# Design review: a minibinder for an N-acetyltransferase domain

The target is an N-acetyltransferase domain-containing protein, possibly represented here by just one of its domains.

Target sequence: MNIEIKEAQGLPEQIVELEKQASKEGFAFVQRLIDEYQSAKNRFDQPGEFLLFAYDQDKLIACGGLNQQWNDQEVEQGIGRVRRFYVLPEYRKHGVGKLLLQYLEKKARPHFSALCLDTETKSAAHFYQKQNYVYVENHPNYNYFKYLV

The site is largely made of loops and is rich in charge. It includes basic Arg32, Lys41, Arg81, Arg83 and Arg84, acidic Glu36, Asp72, Asp118, Glu120 and Glu137, and nonpolar surfaces at Phe27, Phe29 and Pro140.

The binder is a helical protein of 94 residues that initially has no reliable placement on the target.

Starting sequence: GFKPYKVKNVSPESIKEIQNVLAELKKALEKELSKKPTDKVIPMLYYIRKNLRLLGNEIKKLEKFKDSEEYKEVDKTASELLKIAAEILNKLDQ

Folding the sequences together gives this model.
């Protein structure tokens, strides 16, 4: 397995395969990634933002992005939000998620002092906890948080 | 659709109305979970989740009401609603 991570320059054609699998699992957020990127609602193009794609050779196997953190129409300064983080099921528990998240965190550090995200999925929560994200119960739109050092 | 929930002061006079509003909200959220909701509901779902957390925190501070069946039922319904809202948000906004 030879994993290469690339920053987005448009959506790769293979994104439809990630969307198809995510929809099979009951997730709509990969379709929302595609729709918002195509409509220019969210192209991960604000200061500090980016979208990453992970490949096993030529096969797209994962994606993950970083947006500015917003709360009620205000940017929360210095905080980035992990978004659209998805790994194909057959590549889970092989370290792909960890590799992609560590790359994302490293790329985030010049602009953000902390990252946040929201999940209630038990397996995702365990993954982020293993990556030293801490549960936060009193923020309206995220529940995991990590200072970047 | 459904209406956004706002925290109300919990009191003997309001507790039954609060339960009725939560029951209607639960029905509306369960309907959204069973279909393909659009991204238009996301800000409203975060607002509802915030207000249900506030309700749950406030009701637990009221020692006078901790043994009331009506109070227990409101807390139970709010907790169920929080799980439903989280499930919808997990589908839409990860």
């Amino acid at each position: 397995m030879n994993i290469e991570i690339k920053e987005a320059q448009g959506l790769p054609e293979q994104i439809v395969e990630l969307e198809k699998q995510a929809s099979k699992e009951g997730f709509a957020f990969v379709q929302r990634l595609i729709d918002e990127y195509q409509s220019a609602k969210n192209r991960f193009d604000q200061p500090g933002e980016f979208l990453l794609f992970a490949y096993d050779q030529d096969k797209l196997i994962a994606c993950g992005g970083l947006n500015q953190q917003w709360n009620d129409q205000e940017v929360e300064q210095g905080i980035g939000r992990v978004r659209r983080f998805y790994v194909l099921p057959e590549y889970r528990k092989h370290g792909v998620g960890k590799l992609l998240l560590q790359y994302l965190e490293k790329k985030a550090r010049p602009h953000f002092s902390a990252l946040c995200l929201d999940t209630e999925t038990k397996s995702a929560a365990h993954f982020y906890q293993k990556q030293n994200y801490v549960y936060v119960e009193n923020h309206p739109n995220y529940n995991y948080f990590k200072y970047l050092v | 659709g459904f209406k956004p929930y706002k925290v109300k002061n919990v009191s003997p006079e309001s507790i039954k109305e609060i339960q009725n509003v939560l029951a209607e909200l639960k029905k509306a959220l369960e309907k959204e979970l069973s279909k393909k909701p659009t991204d238009k509901v996301i800000p409203m779902l975060y607002y509802i989740r915030k207000n249900l957390r506030l309700l749950g925190n406030e009701i637990k501070k009221l020692e006078k009401f901790k043994d009331s069946e009506e109070y227990k039922e409101v807390d139970k319904t709010a907790s169920e609603l929080l799980k439903i809202a989280a499930e919808i948000l997990n589908k839409l906004d990860q």

All structures and mutation effects come from computation, not from experiment. Each step mutates the parent sequence, meaning the best design so far, and is judged against it.

## Step 1: D39E and R49F

Together, D39E and R49F rank lower than the starting design. In helix 2, one lengthens an acidic side chain and the other trades a positive charge for an aromatic ring. Neither design docks convincingly, so contacts cannot explain the decline. Both mutations are dropped.

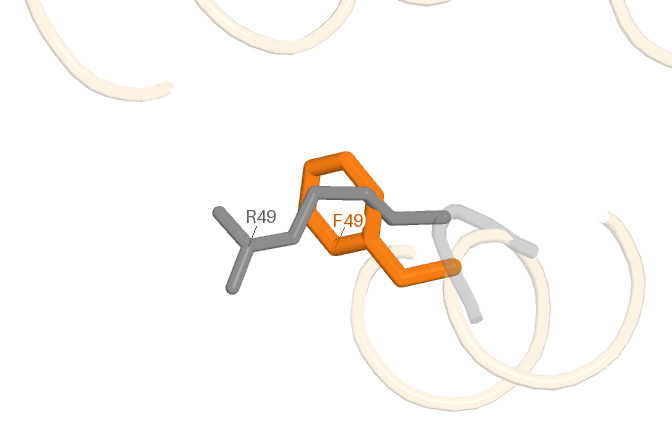
R49F with the old binder laid onto the new pose, the old side chain in gray and the new in orange; target residues, in views that include them, are blue. Each close-up shows one of several predicted models, with close polar atoms joined by dashes; the text goes by what most predictions agree on, which may be fewer bonds.

## Step 2: T77V

Predicted binding is stronger with T77V, which becomes the parent sequence. The binder now takes a defined position, although its Val77, in helix 3, makes no lasting contact with the target. Replacing a hydroxyl with a methyl group may improve the binder's internal packing.

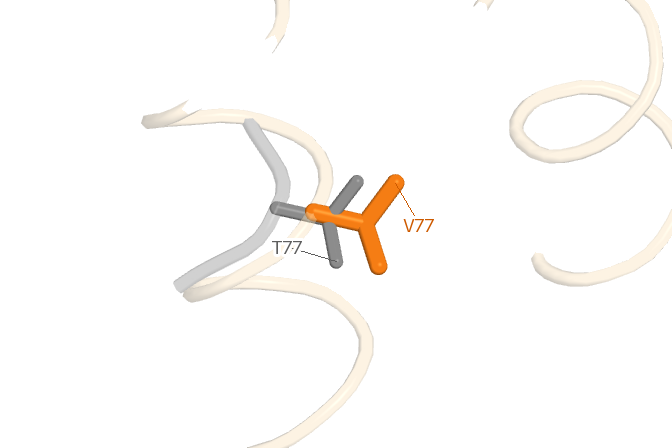
T77V, with no target residue near enough to draw.

## Step 3: P12E

P12E raises predicted affinity and is kept. Neither proline nor glutamate engages the target from this helix 1 position. Elsewhere, binder Asp39 gives up a salt bridge with target Arg32 and rests against target Lys41. Glutamate often suits the start of a helix, but the contacts offer no clear reason for the gain.

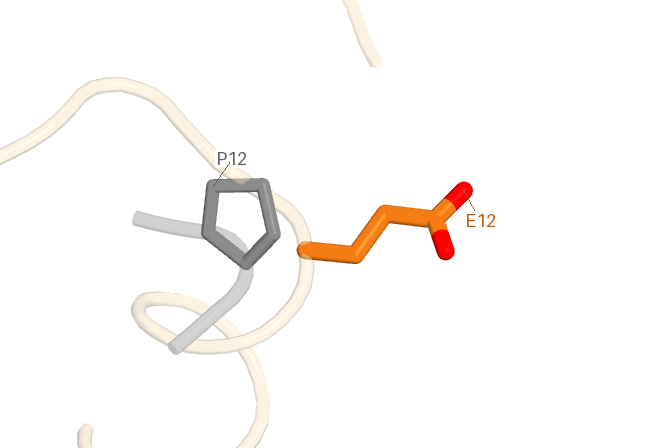
P12E, with the old binder superimposed on the new pose.

## Step 4: K40E and P43E

The pair K40E and P43E ranks higher, and both are carried forward. Neither helix 2 position held a steady target contact before, and Glu40 still has none. Binder Glu43 lies near target Asp72, normally an unfavorable pairing, while binder Asp39 leaves target Lys41 and recovers its salt bridge with Arg32. Removing proline may regularize the helix, though the two mutations' effects cannot be separated.

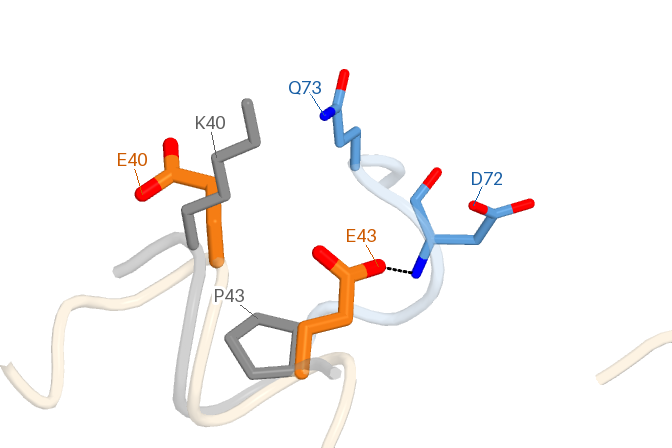
P43E and K40E, with target Asp72 and Gln73.

## Step 5: R53P

Predicted affinity falls with R53P, so the parent sequence stands. Arg53, in binder helix 2, forms a salt bridge with target Glu120, whereas proline makes no stable contact. The bridge from binder Asp39 to target Arg32 also disappears, as do the like-charge pairings of binder Asp39 and Glu43. The lost positive charge probably matters, and proline may also distort the helix.

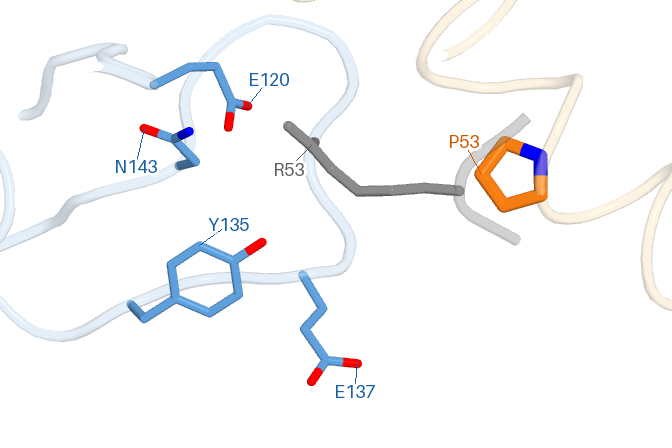
R53P, with target Glu120, Tyr135, Glu137 and Asn143.

## Step 6: Y46L and R49P

With Y46L and R49P, predicted binding is far weaker, and both are discarded. In the parent's helix 2, Tyr46 hydrogen-bonds to target Arg81 and lies against Pro140 and Asn141, while Arg49 forms salt bridges with target Asp118 and Glu120. The variant has no dependable placement. Leucine lacks the hydroxyl, and proline removes a charge and interrupts helical hydrogen bonding, so either could be responsible.

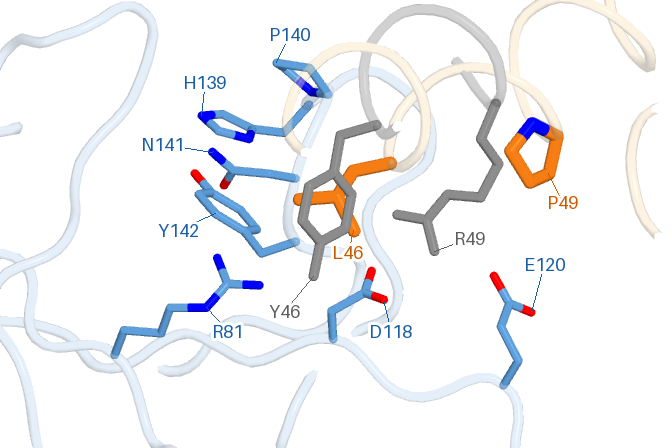
Y46L and R49P laid onto the earlier design's pose, with target Arg81, Asp118, Glu120 and His139 through Tyr142.

## Step 7: I88K

I88K ranks far higher and joins the parent sequence. Neither side chain at this helix 3 position holds on to the target, yet the interface rearranges. Binder Lys50 gains a salt bridge with target Asp72, binder Glu43 is no longer near that acid, and binder Ile42 settles against target Arg32. In exchange, binder Tyr46 loses its contacts with target Arg81 and Pro140, and binder Arg49 approaches the like-charged Arg81. The benefit appears indirect, perhaps through better charge pairing around Asp72.

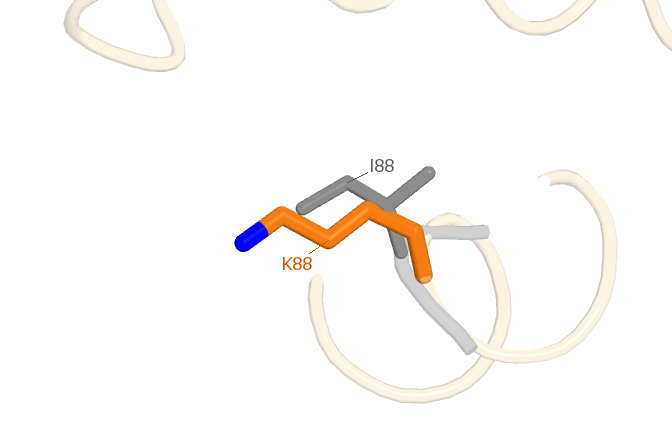
I88K, with no target residue close enough to show.

## Step 8: R53E

R53E sharply lowers predicted affinity and is rejected. In this parent, Arg53 pairs with target Asp118 and lies along Asn138, His139 and Pro140. Glutamate instead sits near target Glu120, and the binder shifts. Binder Tyr46 and Arg49 regain their links to target Arg81 and Glu120, respectively, but the new contacts of binder Ile42 and Lys50 are lost. Taken with R53P, this suggests that the acidic patch needs a positive partner here.

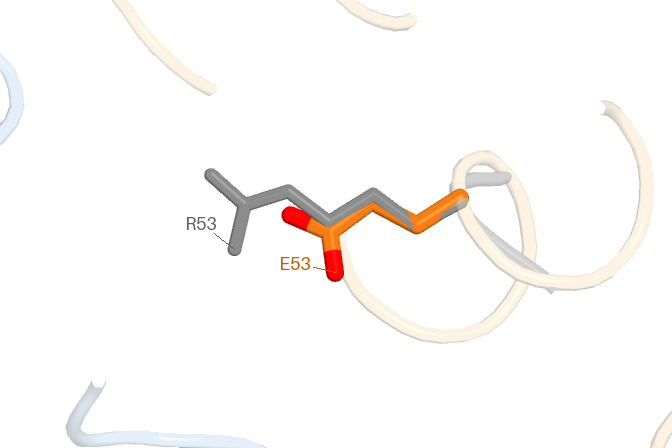
R53E, with the old binder overlaid on the new pose.

## Step 9: I42V

Predicted binding is about the same with I42V, and the parent keeps isoleucine. Both side chains lean on target Arg32 from helix 2, so the extra carbon seems dispensable. A new hydrogen bond from the backbone of binder Leu92 to that arginine brings no evident benefit.

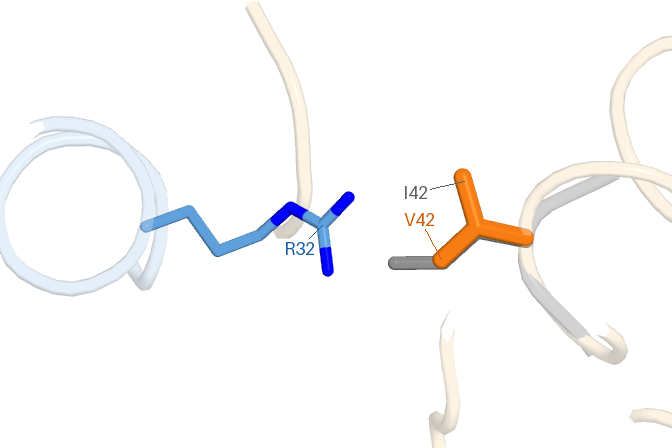
I42V, with target Arg32.

## Step 10: A86E and L92K

Combining A86E and L92K makes predicted binding much weaker, and neither is retained. In the parent's helix 3, Ala86 sits against target Glu120, and Leu92 only grazes target Ala28, Phe29 and Arg32. The variant can no longer be placed with confidence. Each mutation could bring like charges together, at Glu120 or Arg32, but neither is tested alone.

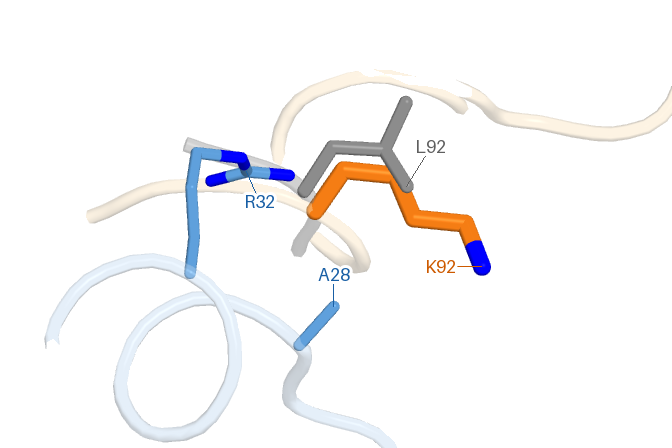
L92K, with target Ala28 and Arg32.

## Step 11: S11D and Y47E

S11D and Y47E leave the ranking essentially unchanged and are not adopted. Binder position 11, in a loop, and position 47, in helix 2, lack persistent target contacts before and after, which may be why the added acids are tolerated.

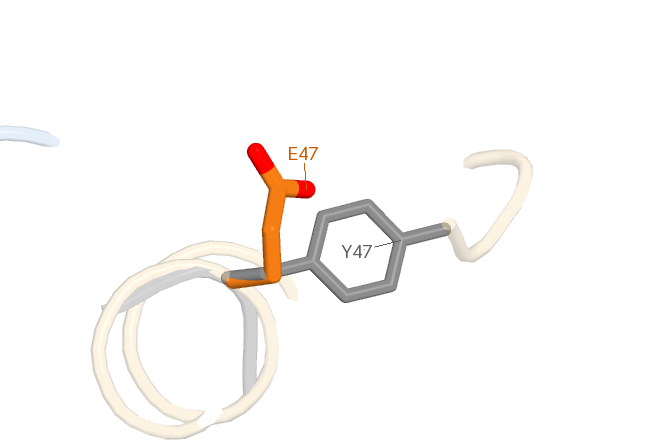
Y47E, with no target residue within drawing range.

## Step 12: E87R

Predicted affinity holds steady with E87R, so the binder keeps Glu87. Either residue rests on target Glu120 from helix 3. Arginine forms no salt bridge there, suggesting that an opposite charge needs suitable geometry as well as proximity.

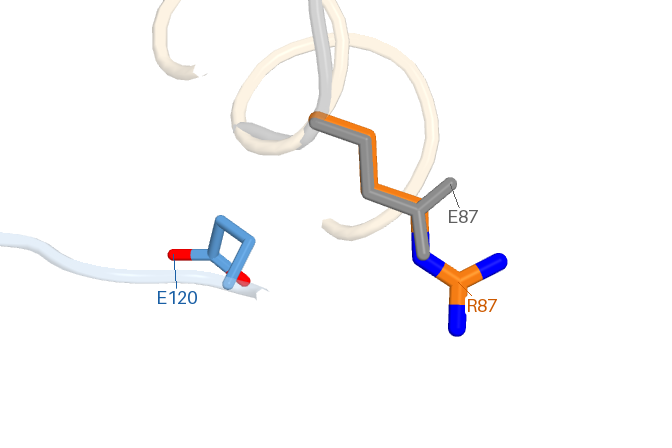
E87R, with target Glu120.

## Step 13: K91I

K91I ranks about level with the parent sequence and is set aside. Lys91, in binder helix 3, lies against target Phe27 and shares a backbone hydrogen bond with target Ala28. Isoleucine preserves only the backbone bond. New hydrogen bonds, from binder Asn90 to target Thr121 and from binder Gln94 to target Thr119, may offset the lost packing.

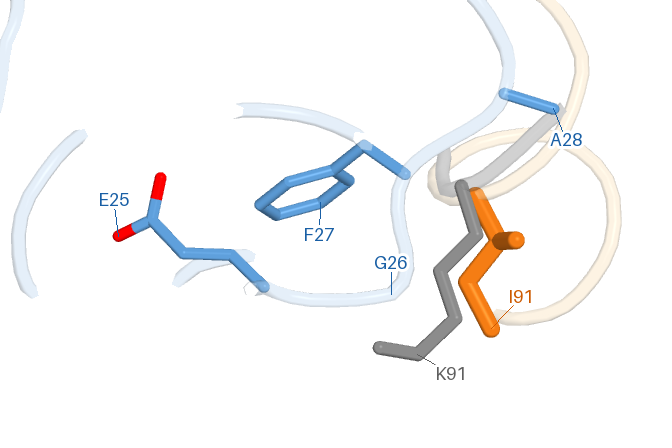
K91I, with target Glu25, Gly26, Phe27 and Ala28.

## Step 14: A86S

A86S makes little difference to predicted binding, and alanine stays. Serine meets target Glu120 from helix 3 just as alanine does, so a small polar side chain seems to fit without adding anything.

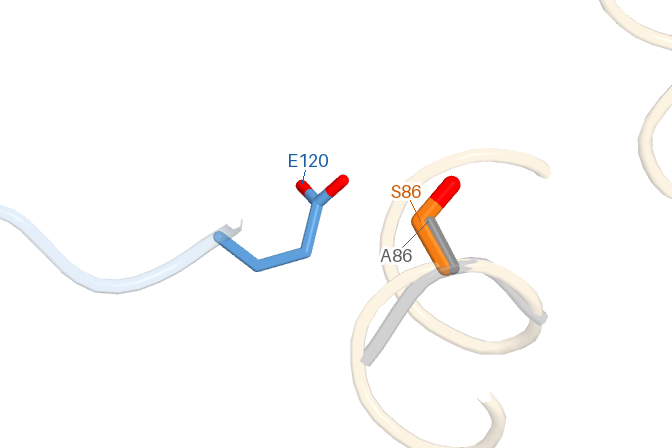
A86S, with target Glu120.

## Step 15: E43D

With E43D, predicted affinity hardly moves, and the parent sequence is unchanged. Neither acid makes a sustained target contact from this helix 2 position, consistent with their length mattering little.

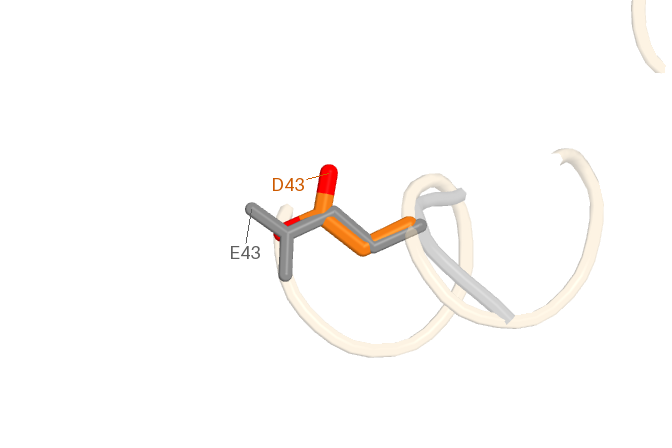
E43D, with no target residue near enough to appear.

## The design with P12E, K40E, P43E, T77V and I88K

The best design is the one from step 7. It ranks far higher than the start and has a confidently predicted interface.

Final sequence: GFKPYKVKNVSEESIKEIQNVLAELKKALEKELSKKPTDEVIEMLYYIRKNLRLLGNEIKKLEKFKDSEEYKEVDKVASELLKIAAEKLNKLDQ

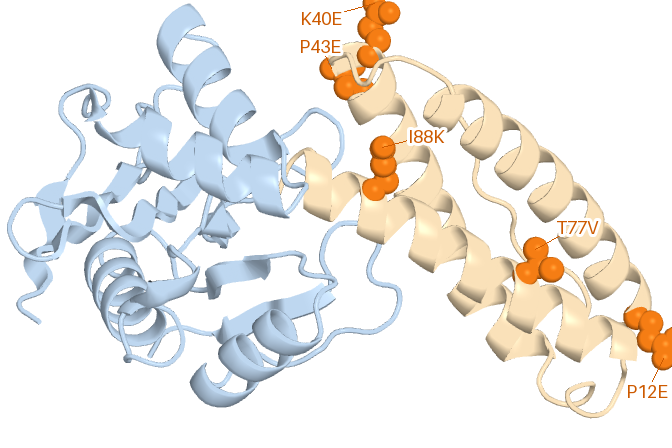
The final complex, with the target pale blue, the binder pale orange and side chains that differ from the start as orange spheres.

## What this target wants

The predictions favor a helix 2 that complements the target's charges. Binder Asp39 pairs with target Arg32 and Lys41. Binder Arg49 and Arg53 pair with target Asp118, Lys50 with target Asp72, and Lys60 with target Glu137. A branched nonpolar residue at binder position 42 rests on target Arg32, while binder Leu54 covers target Pro140 and binder Asn57 hydrogen-bonds to the backbone of target Asn138.

In helix 3, binder positions 86, 87 and 90 lie against target Glu120. Small residues suit 86, 87 accepts either charge, and 91 keeps its backbone bond as lysine or isoleucine. At the tail, untested by mutation, binder Asp93 forms salt bridges with target Arg32, Arg83 and Arg84, and binder Gln94 meets target Phe29 and Arg84.

The predictions argue most clearly against replacing binder Arg53 with proline or an acid. Paired mutations also caution, less decisively, against losing Arg49, putting proline in helix 2, or adding an acid at 86 with a base at 92. None of the retained mutations steadily touches the target in the final model, so the predictions also favor tuning positions outside the interface, plausibly because these shape how the helices present their contacts.